Side-chain swaps in a minibinder for ribosomal protein uS3

The target is small ribosomal subunit protein uS3 from Pediococcus pentosaceus.

Target sequence: MGQKVNPNGFRVGVIRDWQAKWYADKDFSKFLAEDIKIREFIAKQLTDASVSTVEIERAANRVNISIHTAKPGMVIGKGGSEVEKLRNQLNQLTGKRVHINIVEIKKPDLEAKLVGENIAAQLEGRVAFRRAMKQAMQRSMRSGAKGIKTQVAGRLNGADMSRVERYSEGKVPLHTLRADVDYAWVEARTTYGQLGVKTWIYRGEILPEVKDAKKNSKEQGGK

Starting binder: GDDDEDDEEVSRLFRKLSRMSPKEIFKELDKIAESGDKRKMTRAMIAIRALAKQNPSSIIKHLAKRFEKKVVRAYEESQ

Folding the sequences together gives this model.
């Protein structure tokens, strides 16, 4: 019986659980750096399009990007010219096949980032902070928010001293696990310095069990 | 009051997590989940959800879902 050479009996694909976990974490760290570059590029190109979220999904040599916007027409452009231009630019930036989906935000006043950006823009336009905050909160509550908190910190109205102003309407249960609380932090850049705008929007409770039950039933039915 | 402290902690955690690598986020979330402090876990859940929404990636979404499962389990075991 000759000697059996088994130089790769546990091929590179046969890795212990801990090594597979370590390797996957390393790869995702590289993708995270690329994701930051993609998001910065999109933020620069779509400054005025009210983009709340840029989702990035990867599969092999493909990058699927979903841009959530309150102004899909601005992102798409006439005849799709702007989104195709963006896709080509992202193809060059990443060296990968980029696919872009535009997702319309139907209730922008329930998006903490967009509400915060609206407050920030008004502060940059020298609207009194109380008016900017209360009007944004009122719109959010009318859009169906169950509660909202806003906070602005800095040299409000150009005051010599920094201060913090807060308003709250409804409930924002920060210690209830199933509460769907959307949070964002946004900067307003004024001539007197930067202001911080924080927004918490309570949308209601999360009910994941119903979704899982329907999925399991459908999978069994497929046998 | 107590609400102000929760608000500031959520904001602090959000900024902290957004500066971290995925490995650092993994360790920080595990540390919080193992603390047994339900209030701290709920604050962290809000912060990681905000991060996953504003800077989503498959790994950040995975870390958020993994942490949520641990937090839900901790709440169920305390009943």

Every structure and binding effect described here is computed, not measured.

1. Q: What do p.Arg15Phe and p.Tyr75Ser do to the starting binder, whose Arg15 (helix 1) grazes target Trp185 and whose Tyr75 (helix 4) rests on target Leu177? A: The mutant comes out slightly ahead in the prediction and becomes the baseline. Phe15 settles against Trp185, while Ser75 still meets Leu177. Pairing two aromatic rings may supply the gain.

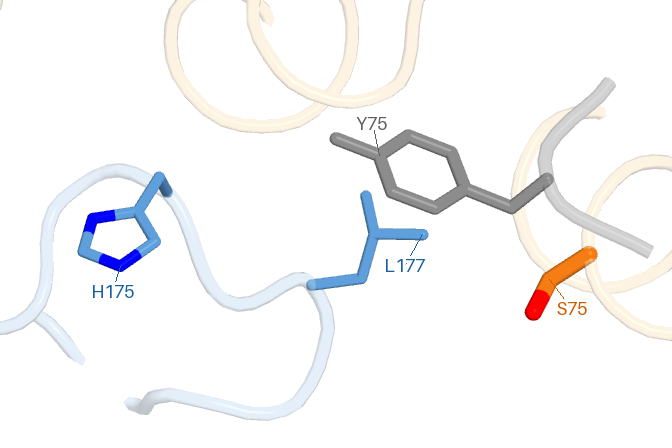
The p.Tyr75Ser swap near target His175 and Leu177, with the old side chain gray, the new one orange and target residues blue. Dashes in these pictures mark polar contacts in a single prediction; the text goes by what most predictions agree on, which may be fewer bonds.

2. Q: What about p.Asp7Ala in helix 1, with p.Thr42Val and p.Asn55Thr in helix 3? On the target, binder Asp7 salt-bridges Lys149 and touches Leu174 and Trp200, binder Thr42 lines the Leu174–Leu177 loop, and binder Asn55 grazes Arg39. A: The modelled interaction gets much stronger, and all three swaps are kept. The binder shifts, with Ala7 fitting against target Lys149 and Trp200 and hydrogen-bonding to the latter through its backbone. Val42 stays on the loop, and Thr55 reaches target Trp18. Small nonpolar groups may suit positions 7 and 42 because they shed water easily.

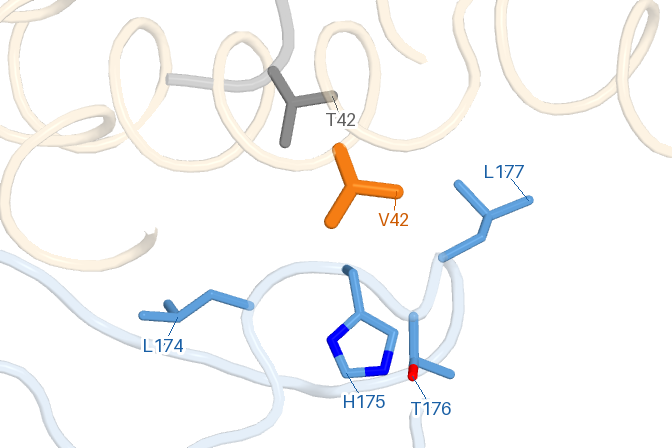
The p.Thr42Val swap beside target Leu174 to Leu177.

3. Q: Binder Asp6 touches target Leu174, loop residue Ser21 brushes target Trp22, and Met45 lies on target Leu177. What follows from p.Asp6Asn, p.Ser21Tyr and p.Met45Tyr? A: The prediction hardly moves, and the baseline stays. Asn6 hydrogen-bonds to target His175 and Tyr21 to the target backbone at Ala20–Trp22, but Tyr45 loses Leu177. These effects may cancel.

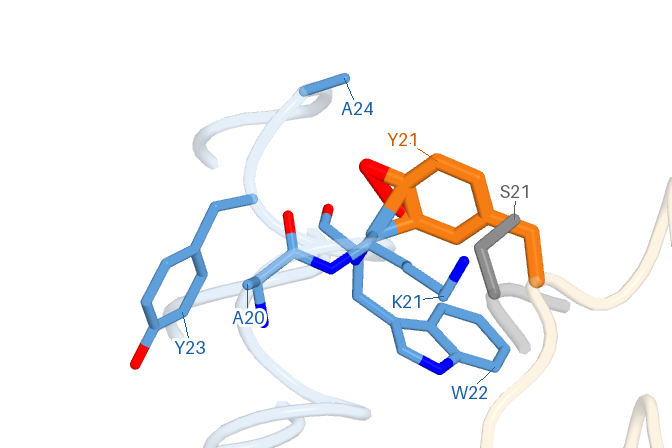
The p.Ser21Tyr swap beside target Ala20, Lys21 and Trp22.

4. Q: How do p.Phe15Gln and p.Ser58Pro fare, given that Phe15 contacts target Val14 and Trp185, while Ser58 (helix 4) skims target Asp35 and Ile56? A: The mutant is level by the score and is not kept. Gln15 only brushes Trp185, but the binder shifts and its Phe26 meets target Asp17 and Ala20, perhaps compensating.

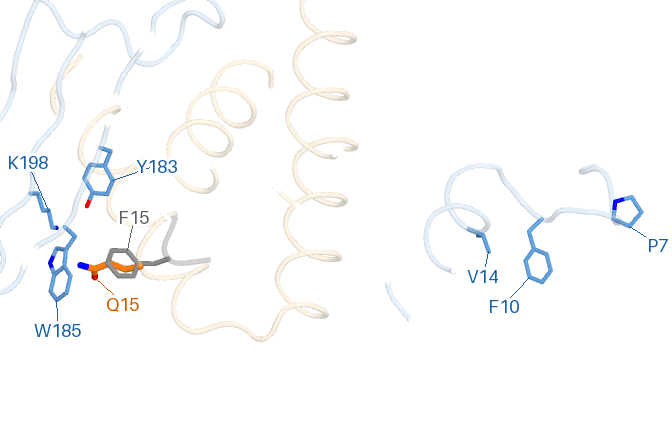
The p.Phe15Gln swap near target Val14 and Trp185.

5. Q: What if p.Ser58Pro comes with p.Ser75Tyr? Ser58 lightly touches target Asp35 and Ile56, and Ser75 now only grazes target Leu177. A: This mutant is far less likely to bind, by the model, and is dropped. It cannot be placed reliably on the target, so contacts offer no explanation.

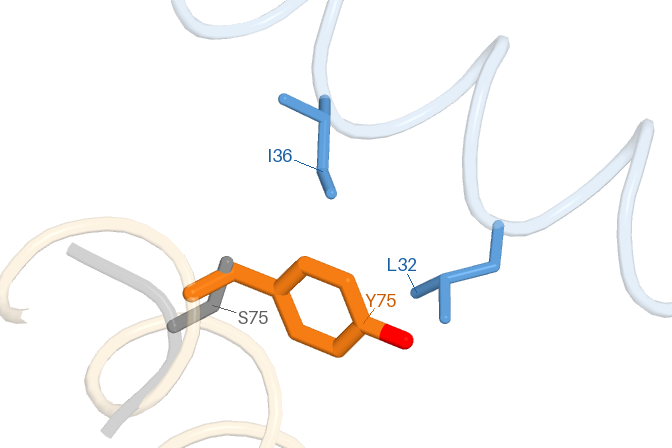
The p.Ser75Tyr swap near target Leu32 and Ile36, with the old binder overlaid on the new pose.

6. Q: In helix 3, Val42 lies along target His175–Leu177, and Gln54 hydrogen-bonds to the backbone of target Trp185. What comes of p.Val42Thr and p.Gln54Lys? A: Predicted affinity is about the same, so the baseline stands. In a shifted pose, Thr42 hydrogen-bonds to the Leu177 backbone and Lys54 keeps the Trp185 bond. This hints that Val42 is not the main source of mutant 2's gain.

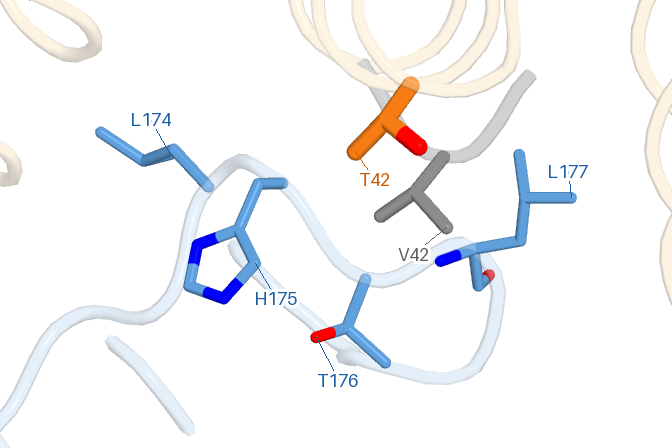
The p.Val42Thr swap beside target Leu174 to Leu177.

7. Q: What happens with p.Phe15Gln and p.Ser75Tyr, where Phe15 sits on target Val14 and Trp185 and Ser75 skims target Leu177? A: The prediction is a tie, and neither swap is kept. Gln15 gives up most of the packing, while Tyr75 rests on Leu177. Each of mutant 5's swaps is thus tolerated in other company.

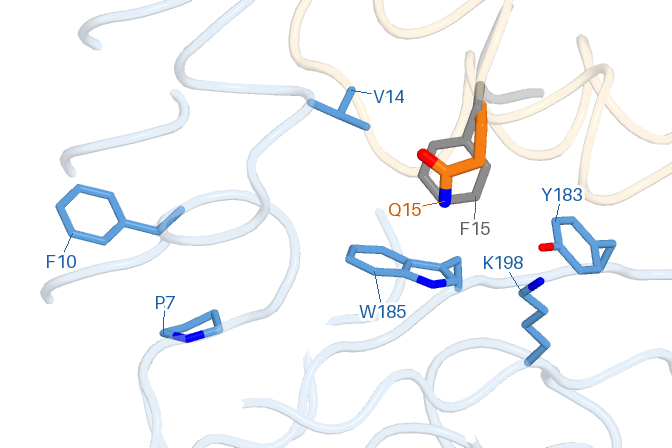
The p.Phe15Gln swap near target Val14, Tyr183 and Trp185.

8. Q: Binder Pro22 (helix 2) touches target Trp22 and Phe28, Gln54 bonds to target Trp185, and Ile60 (helix 4) meets target Trp22. How do p.Pro22Met, p.Gln54Met and p.Ile60Trp do? A: The mutant is inferior by the score and is set aside. Met22 loses Phe28, Trp60 contacts target Trp18 instead, and Met54 lacks glutamine's hydrogen bond. Position 54 may need a donor, which lysine also provides.

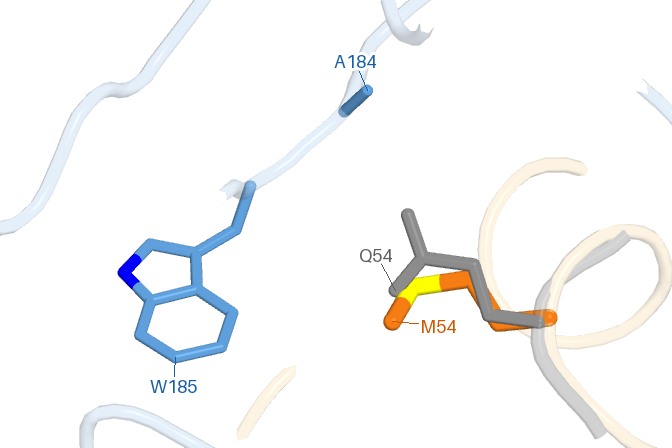
The p.Gln54Met swap beside target Ala184 and Trp185.

9. Q: What about p.Pro56Gly and p.Lys69Arg? Pro56, in the loop before helix 4, leans on target Leu32 and Ile36, while Lys69, within that helix, has no lasting target contact. A: The pair is expected to enhance affinity and joins the baseline. The backbones of binder Gly56 and Lys53 hydrogen-bond to target Arg39 and Thr53, respectively. Arg69 still has no steady partner, so glycine's flexibility is the likelier cause.

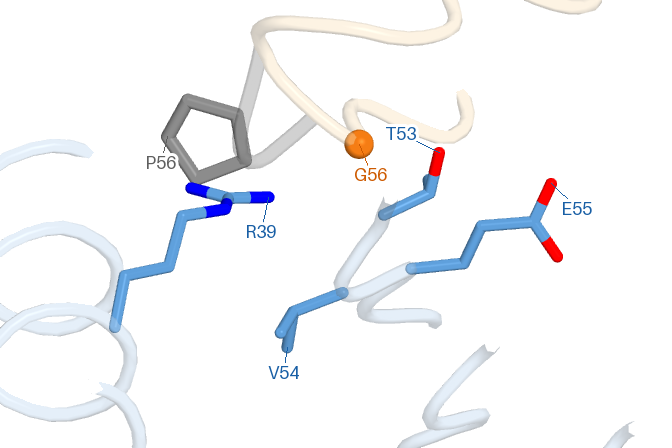
The p.Pro56Gly swap near target Arg39 and Thr53, with the old binder overlaid on the new pose.

10. Q: Ala7 nestles against target Lys149 and Trp200, and Val42 against target His175–Leu177. What do p.Ala7Asp and p.Val42Leu bring? A: The modelled interaction gets much weaker, and the baseline holds. Asp7 regains its Lys149 salt bridge, while Leu42 touches only Leu177. Burying a charge may cost more than the bridge repays, and leucine may fit the loop poorly.

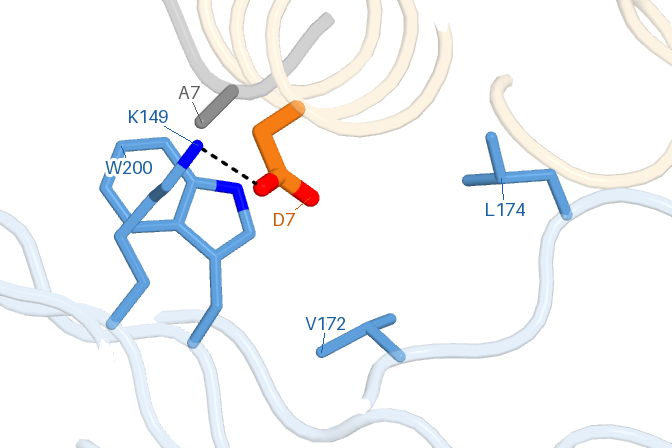
The p.Ala7Asp swap near target Lys149 and Trp200.

11. Q: How do p.Lys23Trp and p.Gly56Met fare, when Lys23 (helix 2) has no steady target partner and Gly56 bonds to target Arg39? A: The mutant comes out far behind in the prediction and is dropped. Trp23 reaches target Arg16, Trp18 and Gln19, and Met56 keeps the Arg39 bond. However, the binder shifts, its Lys53 losing target Thr53 and its Lys61 losing target Glu55. Added bulk at either site may displace it.

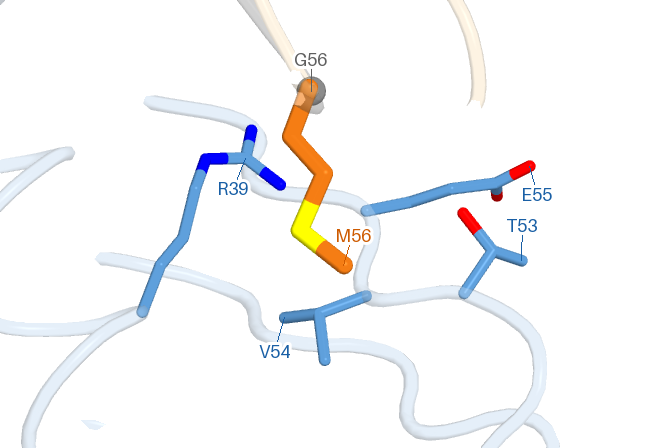
The p.Gly56Met swap near target Arg39, Thr53 and Glu55.

12. Q: Binder Val10 (helix 1) and Ala50 (helix 3) both touch target Tyr183. What is the effect of p.Val10Ile and p.Ala50Gly? A: Modelled binding is essentially unchanged, as is the baseline. The larger Ile10 adds target Leu174 while Gly50 nearly loses Tyr183, possibly an even trade.

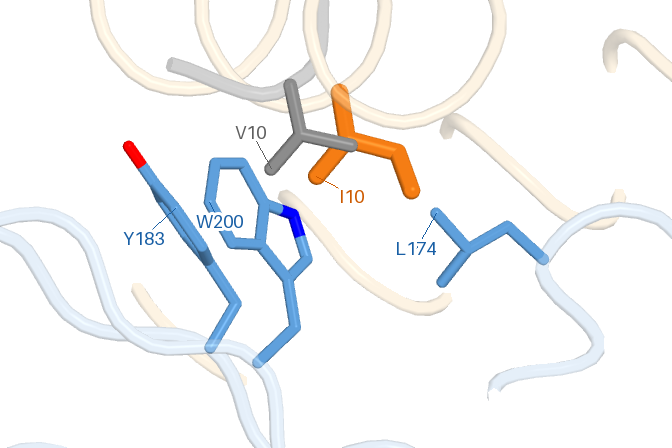
The p.Val10Ile swap near target Leu174, Tyr183 and Trp200.

13. Q: What of p.Glu8Asp, p.Val10Ile and p.Phe15Gln in helix 1? Glu8 salt-bridges target Lys198, and the other two rest on target Tyr183 and Trp185. A: The mutant ties by the score and is not kept. The binder shifts, Asp8 pairs with target Arg166, Ile10 adds target Leu174, and Gln15 only skims Trp185. The new contacts may offset those lost.

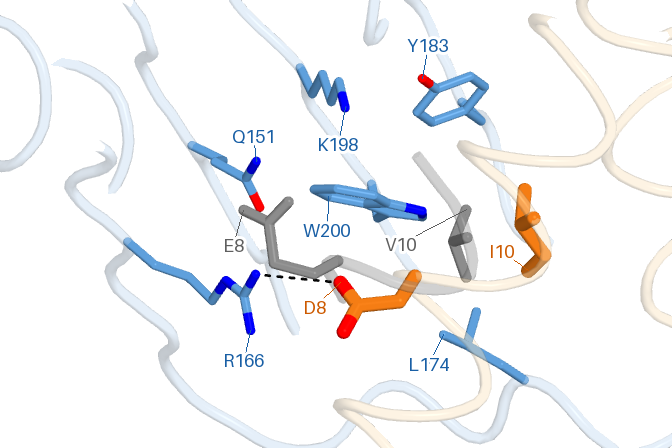
The p.Val10Ile and p.Glu8Asp swaps near target Arg166, Leu174, Tyr183 and Lys198.

14. Q: Ala7 sits on target Lys149 and Trp200, and Ser11, a turn along, hydrogen-bonds to target Tyr183 and Lys198. What follows from p.Ala7Asp and p.Ser11Glu? A: They are expected to reduce affinity sharply and are discarded. Asp7 salt-bridges Lys149 and Glu11 salt-bridges Lys198, but the binder moves, its Phe14 and Phe15 leaving target Tyr183 and Trp185. The charge pairs apparently cannot replace close packing.

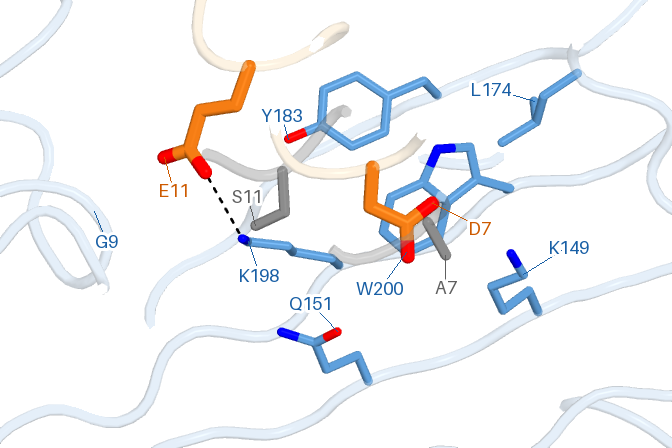
The p.Ala7Asp and p.Ser11Glu swaps near target Lys149, Tyr183, Lys198 and Trp200.

15. Q: What do p.Ser11Ala and p.Phe26Ala do, with Ser11 bonded to target Tyr183 and Lys198, and Phe26 (helix 2) against target Trp18? A: The mutant is about as likely to bind, by the model, and the baseline stays. Ala11 touches both partners without hydrogen bonds, and Ala26 loses contact. Small size may matter more than the hydroxyl at position 11.

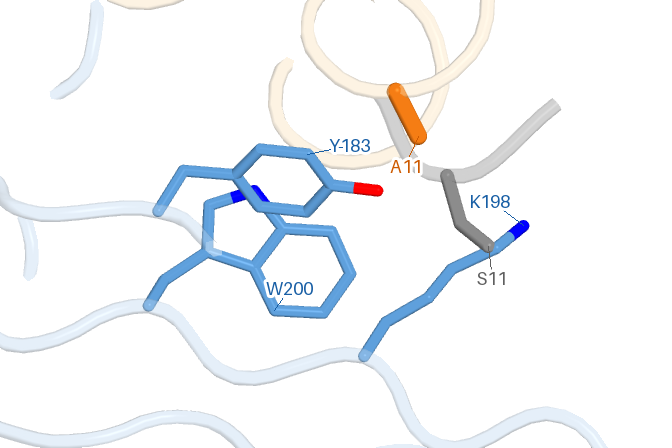
The p.Ser11Ala swap near target Tyr183, Lys198 and Trp200.

16. Q: Val42 lines target His175–Leu177, and Gly56 bonds to target Arg39. How do p.Val42Ile and p.Gly56Pro compare? A: They come out behind in the prediction and are dropped. Ile42 keeps the loop contacts, and Pro56 keeps the bond and adds packing, but binder Lys53 loses target Thr53. Proline's rigidity may be responsible, mirroring mutant 9.

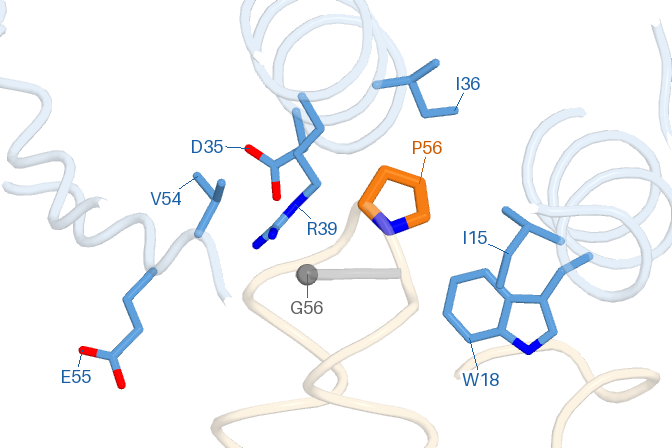
The p.Gly56Pro swap near target Ile15, Trp18, Ile36 and Arg39.

17. Q: What about p.Ile46Arg with p.Gly56Pro, where Ile46 (helix 3) contacts target Leu174 and Val181, and Gly56 bonds to target Arg39? A: The modelled interaction gets weaker, so neither is kept. Arg46 adds hydrogen bonds to the target loop's backbone, but the binder shifts, losing those made at positions 7 and 56 and the Ser11 bond to target Tyr183. With proline present, arginine's own effect is unclear.

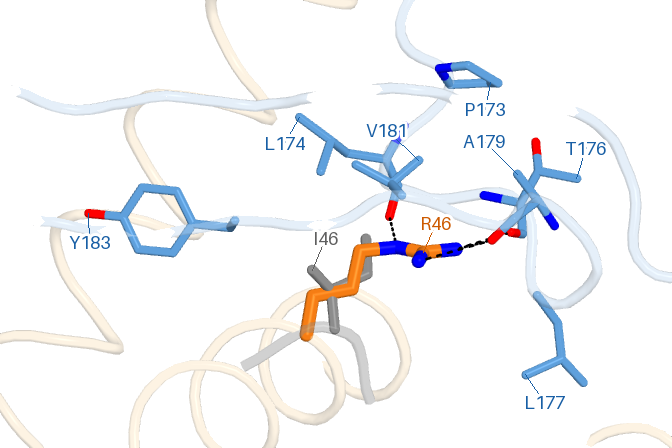
The p.Ile46Arg swap near target Leu174, Thr176, Ala179 and Val181.

18. Q: Binder Val10, Val42 and Gly56 meet target Tyr183, His175–Leu177 and Arg39, respectively. What results from p.Val10Ile, p.Val42Ile and p.Gly56Pro? A: The mutant is far inferior by the score and is set aside. In a shifted pose, Ile10 adds target Leu174, Ile42 loses His175, and Pro56 lacks the Arg39 hydrogen bond. Binder Ala7 and Ser11 lose bonds too. Extra bulk may be harder to accommodate with a stiffened loop.

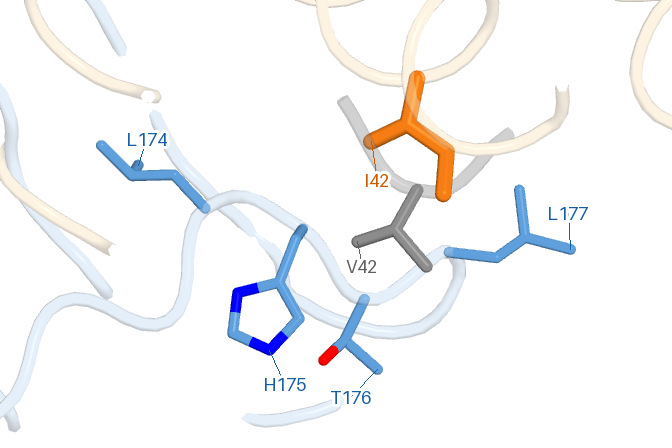
The p.Val42Ile swap beside target Leu174 to Leu177.

19. Q: How do p.Ala7Ile, p.Phe15Asp and p.Ser58Arg fare? Ala7 touches target Lys149 and Trp200, Phe15 rests on target Trp185, and Ser58 grazes target Ile56. A: The mutant is less likely to bind, by the model, and is not kept. Arg58 hydrogen-bonds to the Ile56 backbone, but Asp15 loses contact and Ile7 lacks alanine's backbone bond to Trp200. Crowding at 7 or charge at 15 could be the cause.

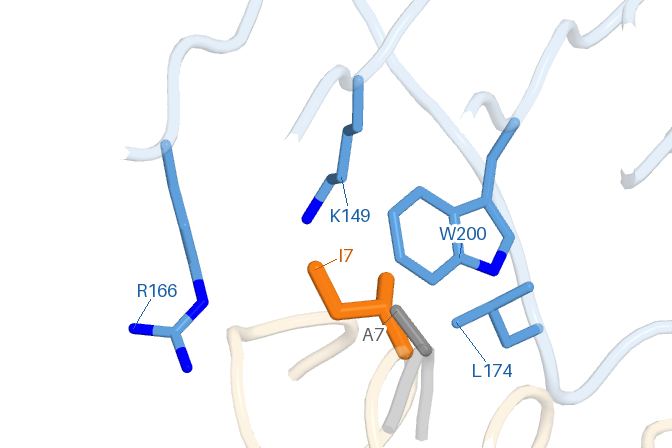
The p.Ala7Ile swap near target Lys149, Leu174 and Trp200.

The best design is mutant 9, carrying p.Asp7Ala, p.Arg15Phe, p.Thr42Val, p.Asn55Thr, p.Pro56Gly, p.Lys69Arg and p.Tyr75Ser. It comes out far ahead of the start in the prediction, with a confidently modelled interface.

Final binder: GDDDEDAEEVSRLFFKLSRMSPKEIFKELDKIAESGDKRKMVRAMIAIRALAKQTGSSIIKHLAKRFERKVVRASEESQ

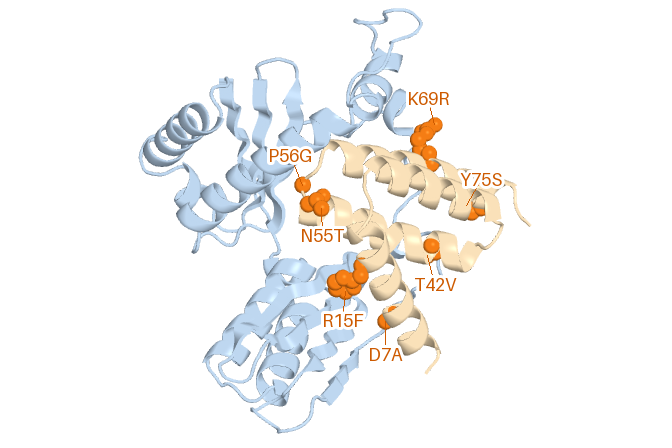
The final complex, with the target pale blue, the binder pale orange and side chains that differ from the start as orange spheres.

What does this target want? In helix 1, the predictions favor small, uncharged residues: alanine at 7 against target Lys149 and Trp200, and serine or alanine at 11 against target Tyr183 and Lys198. Binder Val10, Phe14 and Phe15 cover target Tyr183 and Trp185, although glutamine is tolerated at 15. In helix 3, they favor valine or threonine at 42, beside nonpolar Met45 and Ile46 on the target's Leu174–Val181 loop, and perhaps a hydrogen-bond donor at 54. Glycine is favored at 56, next to target Arg39. Binder Asp4, Glu8, Lys53 and Lys61 supply salt bridges.

The predictions disfavor mutants with acid at 7 or 11, bulk at 7, or proline or methionine at 56, even when they add contacts. Since every mutant combines swaps, these preferences for individual positions remain inferences.